A nanobody against a DUF1904 domain-containing protein from Paenibacillus

Starting design: QVKLQESGGGLVQPGESLTLSCAVSVRSIDDFLLGWYRQAPGKQREMVASISDDGLTAYLDSVKGRFTVSRDNTKNTVKLQMNSLKPEDTAIYYCNAIDREDGESVVYWGQGTQVTVSS

Target: MPHLLFRGVPAPSLRSIAPELVQELAVLCDCGVDNFTIECLATTSIYGGLADDCSFPFIEIGWFERGQEVRDRFAAIVHRYMERLELAEAEIAFRTYSENAYYIEGKPFSS

Computed backbone of the complex, before any changes:
């Protein structure tokens, strides 16, 4: 963990930047590079999307809390990659999990 | 053009060590994010280690504690010290460099160096 969930971003575009994005985020978070997931959700825009019926670009990040400074830097890194994909309007939100409420192989995480 | 050249690969026995080195042909690597990837036959390229401009590191879980990434900004090099090598570490190892100061993340890759750990 962290787990990044992308809406409104084309999968080929996301694949083109995913290794470099993880490389930057892993050093920031001081965690293993293989702890990251990046997934792209297929969405249909019903209301509040972009022009031409494109879904609004929105990224949800599930992680363990590392403080506001690290969160701000994490968001800035993600935003820079979104700008590279011409999606500067993308919005980012964090979902913070407690380690004792996060389970791996049926046991609470405690690293 | 930024060019990366890996060296230090070779054939070793399990439990032995190797040091990989990557020379980056630039004026300065001070602002670069540097890393090592590997690719085994029939597998996807995977990140092994990374080191930021301010010295923060990240590792693949299976190599953590055995591998150490370091940088020497005076020589424009990044190194990977590989200890306690195992047959599953056999791969082509690539260094990369990400230039974060240009307003976009430009990524440069080396040509790779072979590491073979005999079984």
């Amino acid at each position: 963990m962290p787990h990044l969930l992308f809406r409104g971003v084309p999968a080929p575009s996301l694949r083109s930047i995913a290794p470099e994005l993880v490389q930057e985020l892993a050093v920031l978070c001081d965690c293993g590079v293989d702890n990251f997931t990046i997934e792209c959700l297929a969405t249909t825009s019903i209301y509040g999307g972009l022009a031409d019926d494109c879904s609004f670009p929105f990224i949800e990040i599930g992680w363990f809390e590392r403080g506001q400074e690290v969160r701000d830097r994490f968001a800035a890194i993600v935003h820079r990659y979104m700008e590279r994909l011409e999606l500067a309007e993308a919005e980012i939100a964090f979902r913070t999990y407690s380690e004792n409420a996060y389970y791996i192989e049926g046991k609470p995480f405690s690293s | 053009q930024v060019k990366l050249q890996e060296s230090g690969g070779g054939l070793v026995q399990p439990g032995e060590s190797l040091t990989l080195s990557c020379a980056v042909s630039v004026r300065s690597i001070d602002d670069f994010l540097l890393g090592w990837y590997r690719q085994a036959p029939g597998k996807q390229r995977e990140m092994v280690a990374s080191i930021s401009d301010d010295g923060l590191t990240a590792y693949l879980d299976s190599v953590k504690g055995r591998f150490t990434v370091s940088r020497d900004n005076t020589k424009n090099t990044v190194k990977l010290q590989m200890n306690s090598l195992k047959p599953e570490d056999t791969a082509i190892y690539y260094c990369n460099a990400i230039d974060r100061e240009d307003g976009e993340s430009v990524v440069y890759w080396g040509q790779g160096t072979q590491v073979t750990v005999s079984s």

The starting design is a 119-residue nanobody that lies against a largely helical face of the target. Residues are numbered sequentially along each chain, not by an antibody scheme, and belong to the binder unless marked as the target's. All structures and outcomes here come from computer prediction, and none from experiment.

Y37, S50 and N96 hydrogen-bond to target Q23, with L33, M47 and I98 packed around it. In CDR2, S52, L56 and A58 cover target V27, and Y59 pairs backbone to backbone with target V33. In CDR3, R100 forms a salt bridge with target E24, while S105 hydrogen-bonds to target E24, R80 and R84.

1. If you make R100D, S105I and V106T in this binder, predicted binding goes up. The pose shifts. Position 100 gives up its salt bridge with target E24 for one with target R84, although it now lies near the like-charged target E20. I105 replaces serine's hydrogen bonds with packing on target S16 and I17, and position 106 makes no steady contact before or after. No swap can be credited alone, and all three enter the running best.

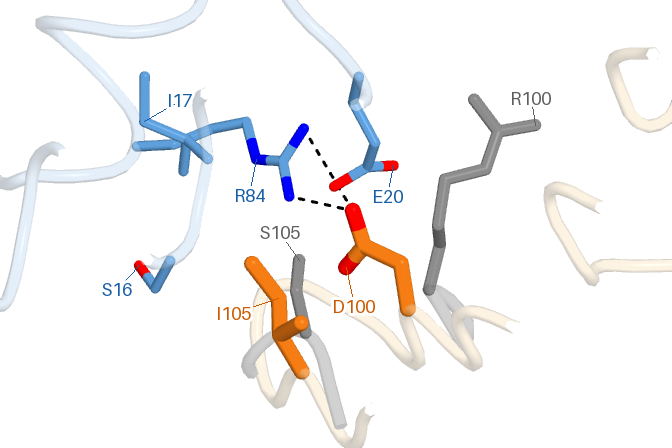
R100D and S105I near target S16, I17, E20 and R84, with the old binder overlaid on the new pose: old side chains gray, new ones orange, target residues blue. These views use one predicted model apiece and draw its polar contacts as dashes; only those that persist from model to model count as bonds in the text.

2. The L33I and S52T variant, set against the running best, is predicted to bind far more weakly. L33 packs on target E20 and Q23, and S52 grazes target Q23, but the variant finds no reliable placement. Both swaps add a branch next to the backbone, which may crowd this patch.

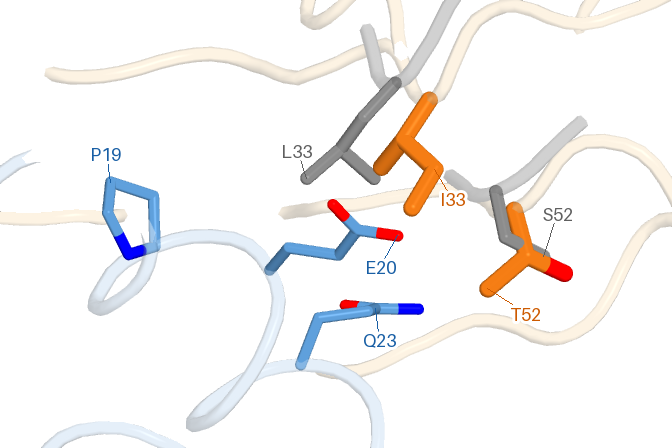
L33I and S52T beside target P19, E20 and Q23.

3. L33D, Y59K and I105L together are expected to weaken the complex greatly. The model cannot dock this variant with confidence. Aspartate puts a negative charge where leucine packs on target E20, a plausible liability. The other swaps alter the residue paired with the backbone of target V33 and the one resting on target S16 and I17, so blame cannot be assigned.

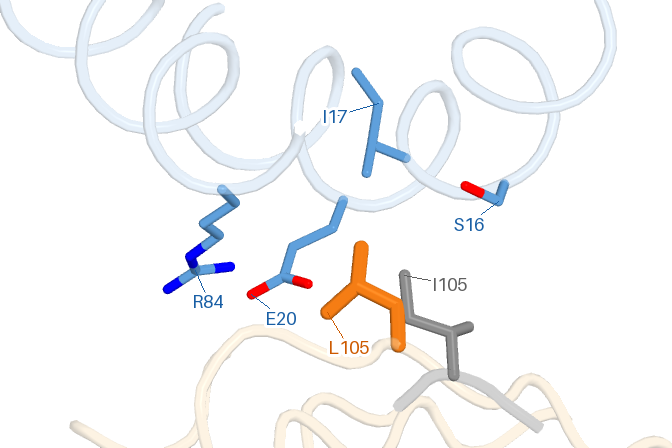
I105L with target S16, I17, E20 and R84.

4. Should D100T be adopted, the target is predicted to be held far more weakly. No dependable pose emerges. Threonine removes the like-charge encounter with target E20 but cannot keep the salt bridge to target R84, which suggests that aspartate earns more than it costs.

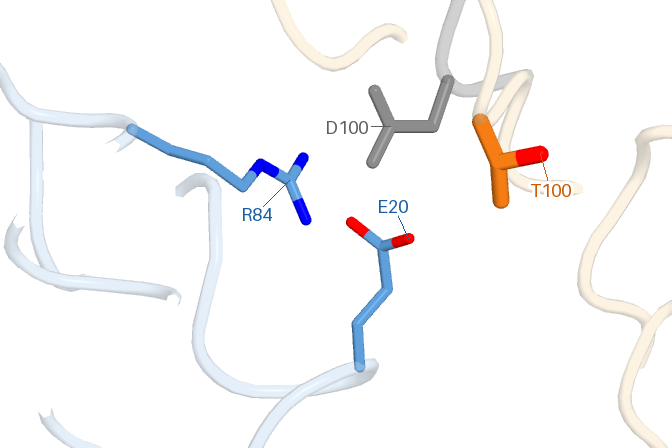
D100T overlaid on the earlier pose, near target E20 and R84.

5. With A58G and I105A applied, modelled binding is sharply reduced, and the binder's position becomes uncertain. Both swaps remove nonpolar bulk: a methyl group that brushes target Q23, A26, V27 and V33, and most of the side chain lying on target S16 and I17. Either loss could matter.

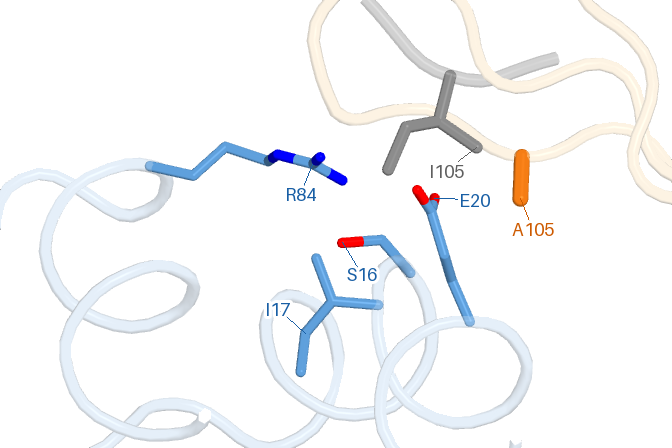
I105A among target S16, I17, E20 and R84.

6. The D54E change helps predicted binding. D54 has no steady partner, whereas glutamate, one methylene longer, forms a salt bridge with target R73. The pose shifts too: L33 leaves target E20 and returns to target E24 and V27, Y37 packs on target P19, and D100 now pairs with target R80. The extra reach probably anchors this edge of the interface, and E54 joins the running best.

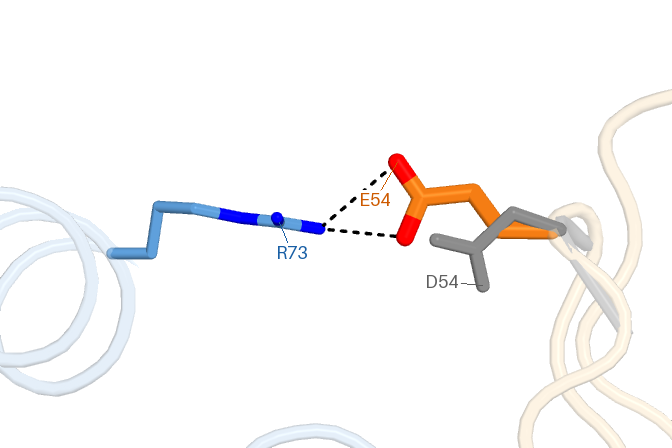
D54E and target R73, with the old binder overlaid on the new pose.

7. If you make S52Q, N96S and D100I, computed binding falls steeply. No convincing complex is found. The swaps enlarge a small residue on target V27, shorten a hydrogen-bond partner of target Q23 and remove the charge that pairs with target R80. Any of these could explain the loss.

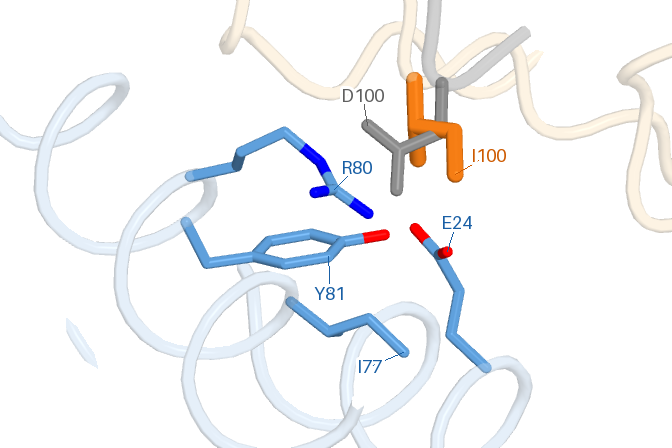
D100I overlaid on the earlier pose, with target E24, I77, R80 and Y81.

8. Compared with the running best, the L33P and I51V variant is predicted to bind far more tightly. Proline keeps only target E24 from the leucine's contacts with target Q23, E24 and V27, and position 51 merely skims target V27 either way. The gains lie elsewhere: the L34 backbone hydrogen-bonds to target Q23, S50 to that residue's backbone, and I105 makes a backbone hydrogen bond with target R84. Proline may hold CDR1 in a suitable shape, though its effect is not separated from the valine's. Both swaps are carried forward.

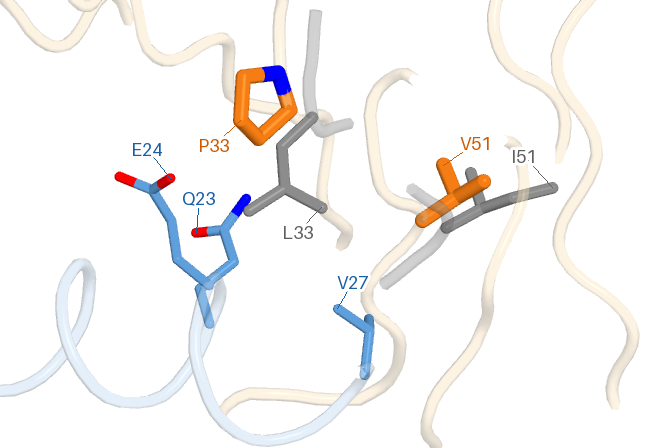
L33P and I51V near target Q23, E24 and V27.

9. I105Q is expected to weaken the complex severely. In the running best, I105 packs on target R80, Y81 and R84, and with glutamine the pose is unresolved. An aromatic ring and the aliphatic stems of arginines offer a nonpolar surface, which presumably suits isoleucine better than an amide.

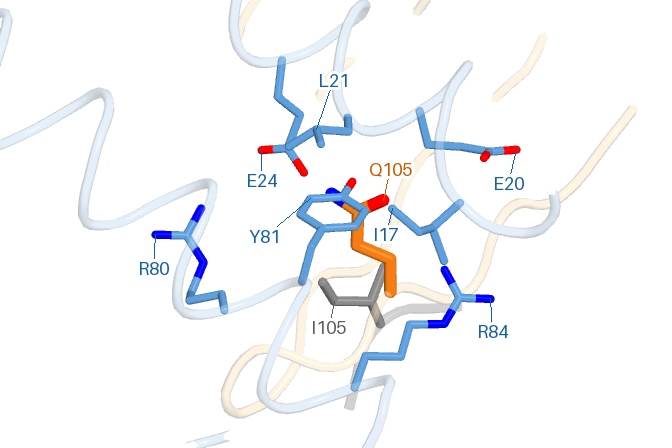
I105Q overlaid on the earlier pose, among target I17, E20, L21, E24, R80, Y81 and R84.

10. Should A58L be adopted, the modelled hold on the target is much weaker. Alanine fits against target A26 and V27, but leucine ends up on target R80 and Y81 in a different pose. The original site probably has no room for the larger side chain.

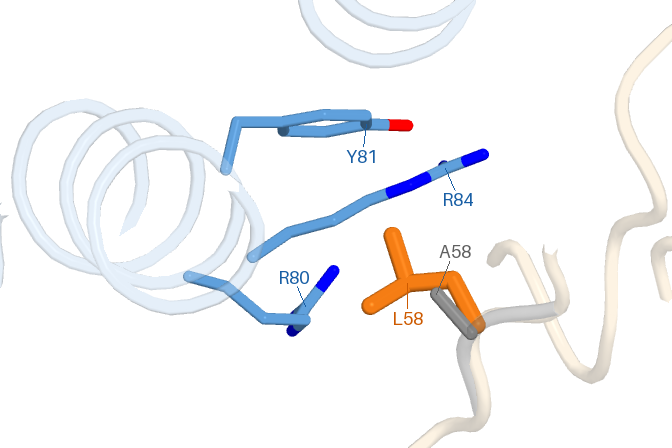
A58L with target R80, Y81 and R84, the old binder overlaid on the new pose.

11. With S52V and V107N applied, predicted binding is greatly reduced. The variant has no trustworthy pose. Valine brings a branched side chain to the contact with target V27, while asparagine replaces the nonpolar group packed on target E20. Crowding and lost packing are both possible causes.

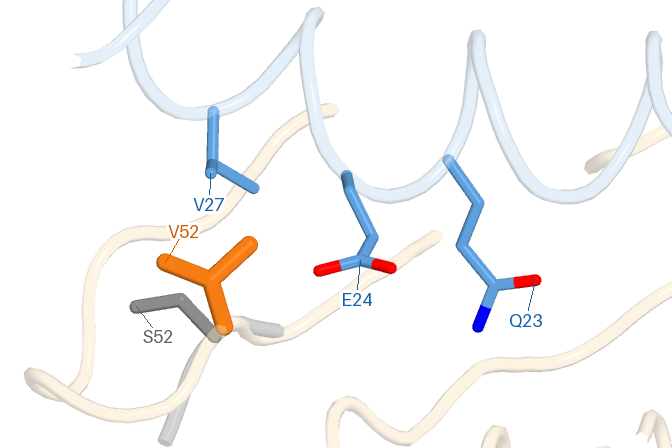
S52V overlaid on the earlier pose, beside target Q23, E24 and V27.

12. The D100N change badly hurts computed binding. Asparagine has nearly the shape of aspartate but no charge. The salt bridge to target R80 disappears, and the binder docks differently, with N100 on target P19. The charge appears to matter, despite the nearby target E24.

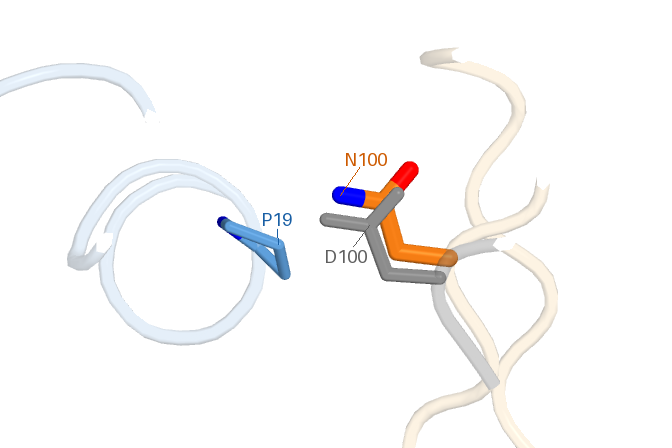
D100N and target P19, with the old binder overlaid on the new pose.

13. If you make D100E, predicted binding drops a long way. The charge is retained, yet this residue also leaves target R80 for target P19 in a changed pose. Taken with the threonine and asparagine variants, this suggests that the site needs both a negative charge and aspartate's short reach.

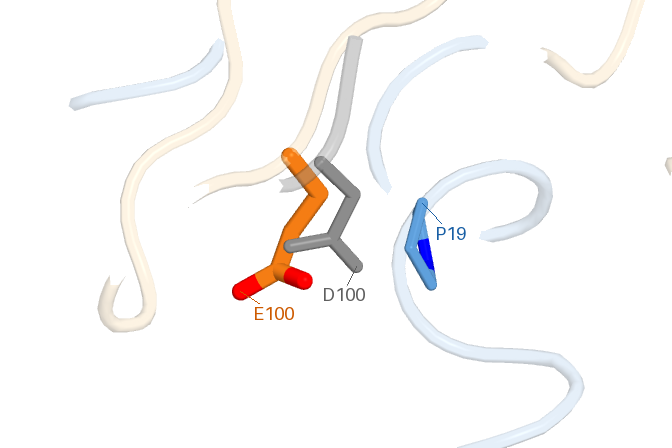
D100E and target P19, with the old binder overlaid on the new pose.

14. Against the running best, the G35A and N96D variant is modelled as a far weaker binder, with no settled placement. G35 lightly touches target Q23, and N96 hydrogen-bonds to it. An added methyl may crowd the glutamine, while aspartate loses the amide's hydrogen-bond donor and brings charge into the middle of the interface.

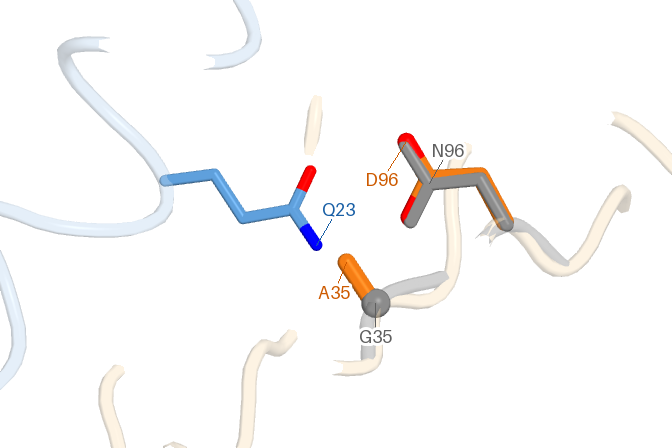
G35A and N96D overlaid on the earlier pose, around target Q23.

15. D53E, E101S and E104D are expected to weaken the complex considerably. None of the original residues has a steady target contact. In the variant, E53 comes near the like-charged target E20, Y37 stops packing on target P19 and Q23, and S52 leaves target V27. Repulsion may contribute, but changes in loop shape could too.

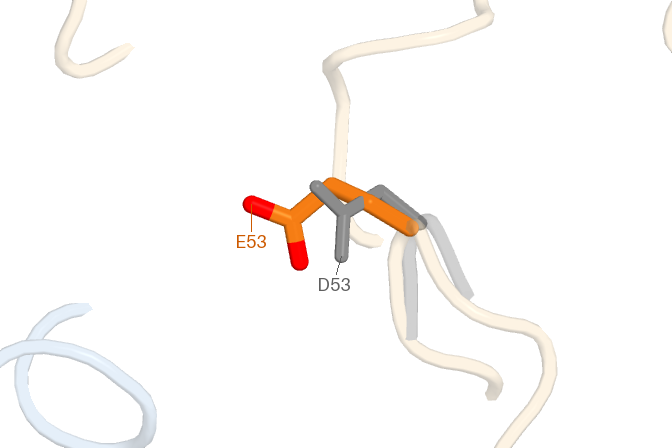
D53E, with the old binder overlaid on the new pose and no target residue near enough to draw.

16. Should A58G and D100R be adopted, the predicted grip on the target is far looser. Arginine restores the starting salt bridge with target E24 but sits beside the positive target R80. Glycine scarcely reaches target V27, S52 and L56 lose their packing there, and Y37 no longer packs on target Q23. The regained ion pair apparently cannot offset these changes.

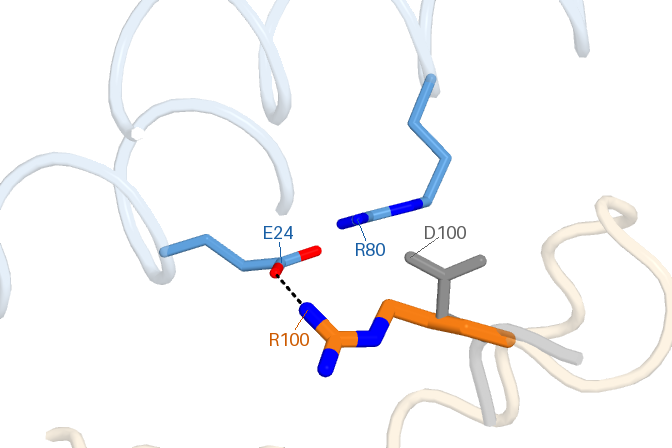
D100R with target E24 and R80.

17. With I98L applied, computed binding is much reduced. Leucine packs on target E20, Q23 and E24 just as isoleucine does, and the one visible loss is the packing of I105 on target R80. The contacts hardly explain so large an effect, though the moved branch may disturb CDR3.

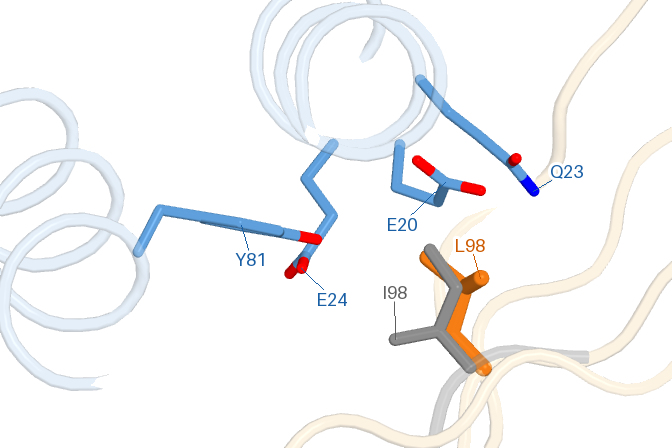
I98L among target E20, Q23, E24 and Y81.

18. The E54F and T57D changes hurt predicted binding heavily, leaving no credible pose. Phenylalanine cannot form the salt bridge with target R73, and aspartate places a charge where threonine grazes the nonpolar target V27. The lost bridge fits the earlier gain from E54, but it is not isolated here.

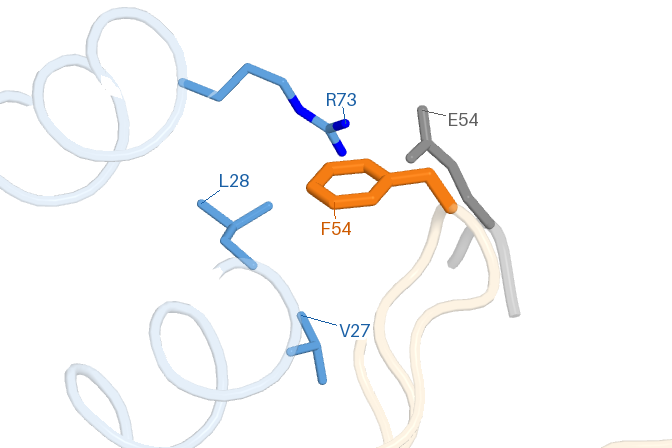
E54F overlaid on the earlier pose, near target V27, L28 and R73.

19. If you make S52Y, L56M and Y59H, modelled binding falls sharply, and the complex cannot be placed reliably. S52 and L56 both pack on target V27, where a large ring and a more flexible chain may fit poorly. Histidine could in principle keep the backbone bond to target V33, but its part is unknown.

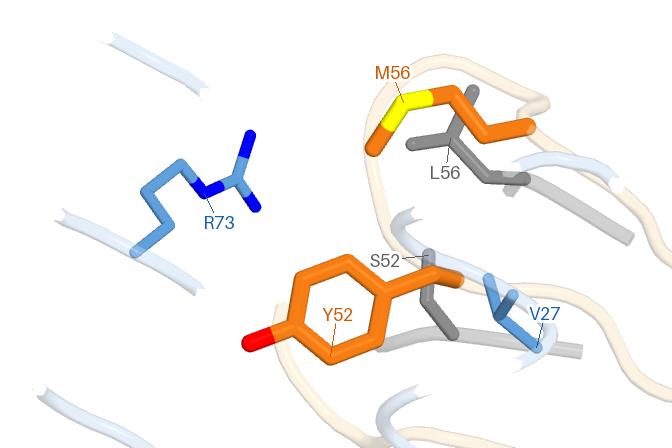
S52Y and L56M near target V27 and R73.

The best design overall is variant 8, which carries L33P, I51V, D54E, R100D, S105I and V106T. It is predicted to bind far better than the start, with a confidently modelled interface.

Final design: QVKLQESGGGLVQPGESLTLSCAVSVRSIDDFPLGWYRQAPGKQREMVASVSDEGLTAYLDSVKGRFTVSRDNTKNTVKLQMNSLKPEDTAIYYCNAIDDEDGEITVYWGQGTQVTVSS

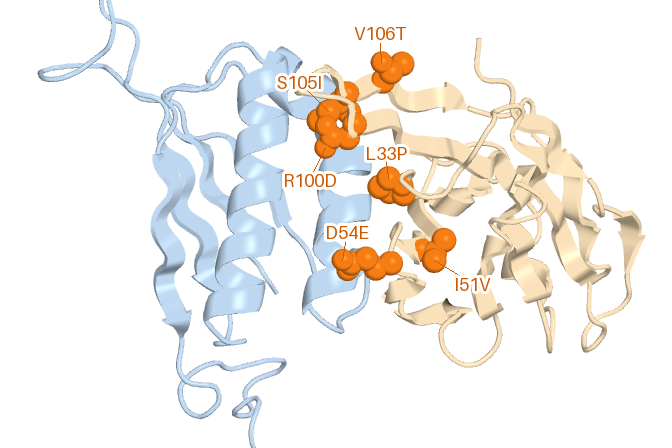
The whole final complex, with the target pale blue, the binder pale orange and side chains that differ from the start as orange spheres.

The predictions favor a binder that surrounds target Q23 with hydrogen-bond partners, here Y37, S50, N96 and the L34 backbone, with M47 and I98 packing alongside. Target A26 and V27 suit a close cover of small residues at 52 and 58 beside L56, while Y59, L60 and D61 meet target V33 and D34. Proline at 33 is favored in company with valine at 51.

At the edges, the predictions favor acids of the proper length: glutamate at 54 for target R73 and aspartate at 100 for target R80. They also favor isoleucine at 105, against target R80, Y81 and R84. The clearest things to avoid are bulk at 58, glutamine at 105, leucine at 98 and even close substitutes for aspartate at 100. Larger residues at 52 and replacements for N96 also look unfavorable, though they appear only alongside other swaps.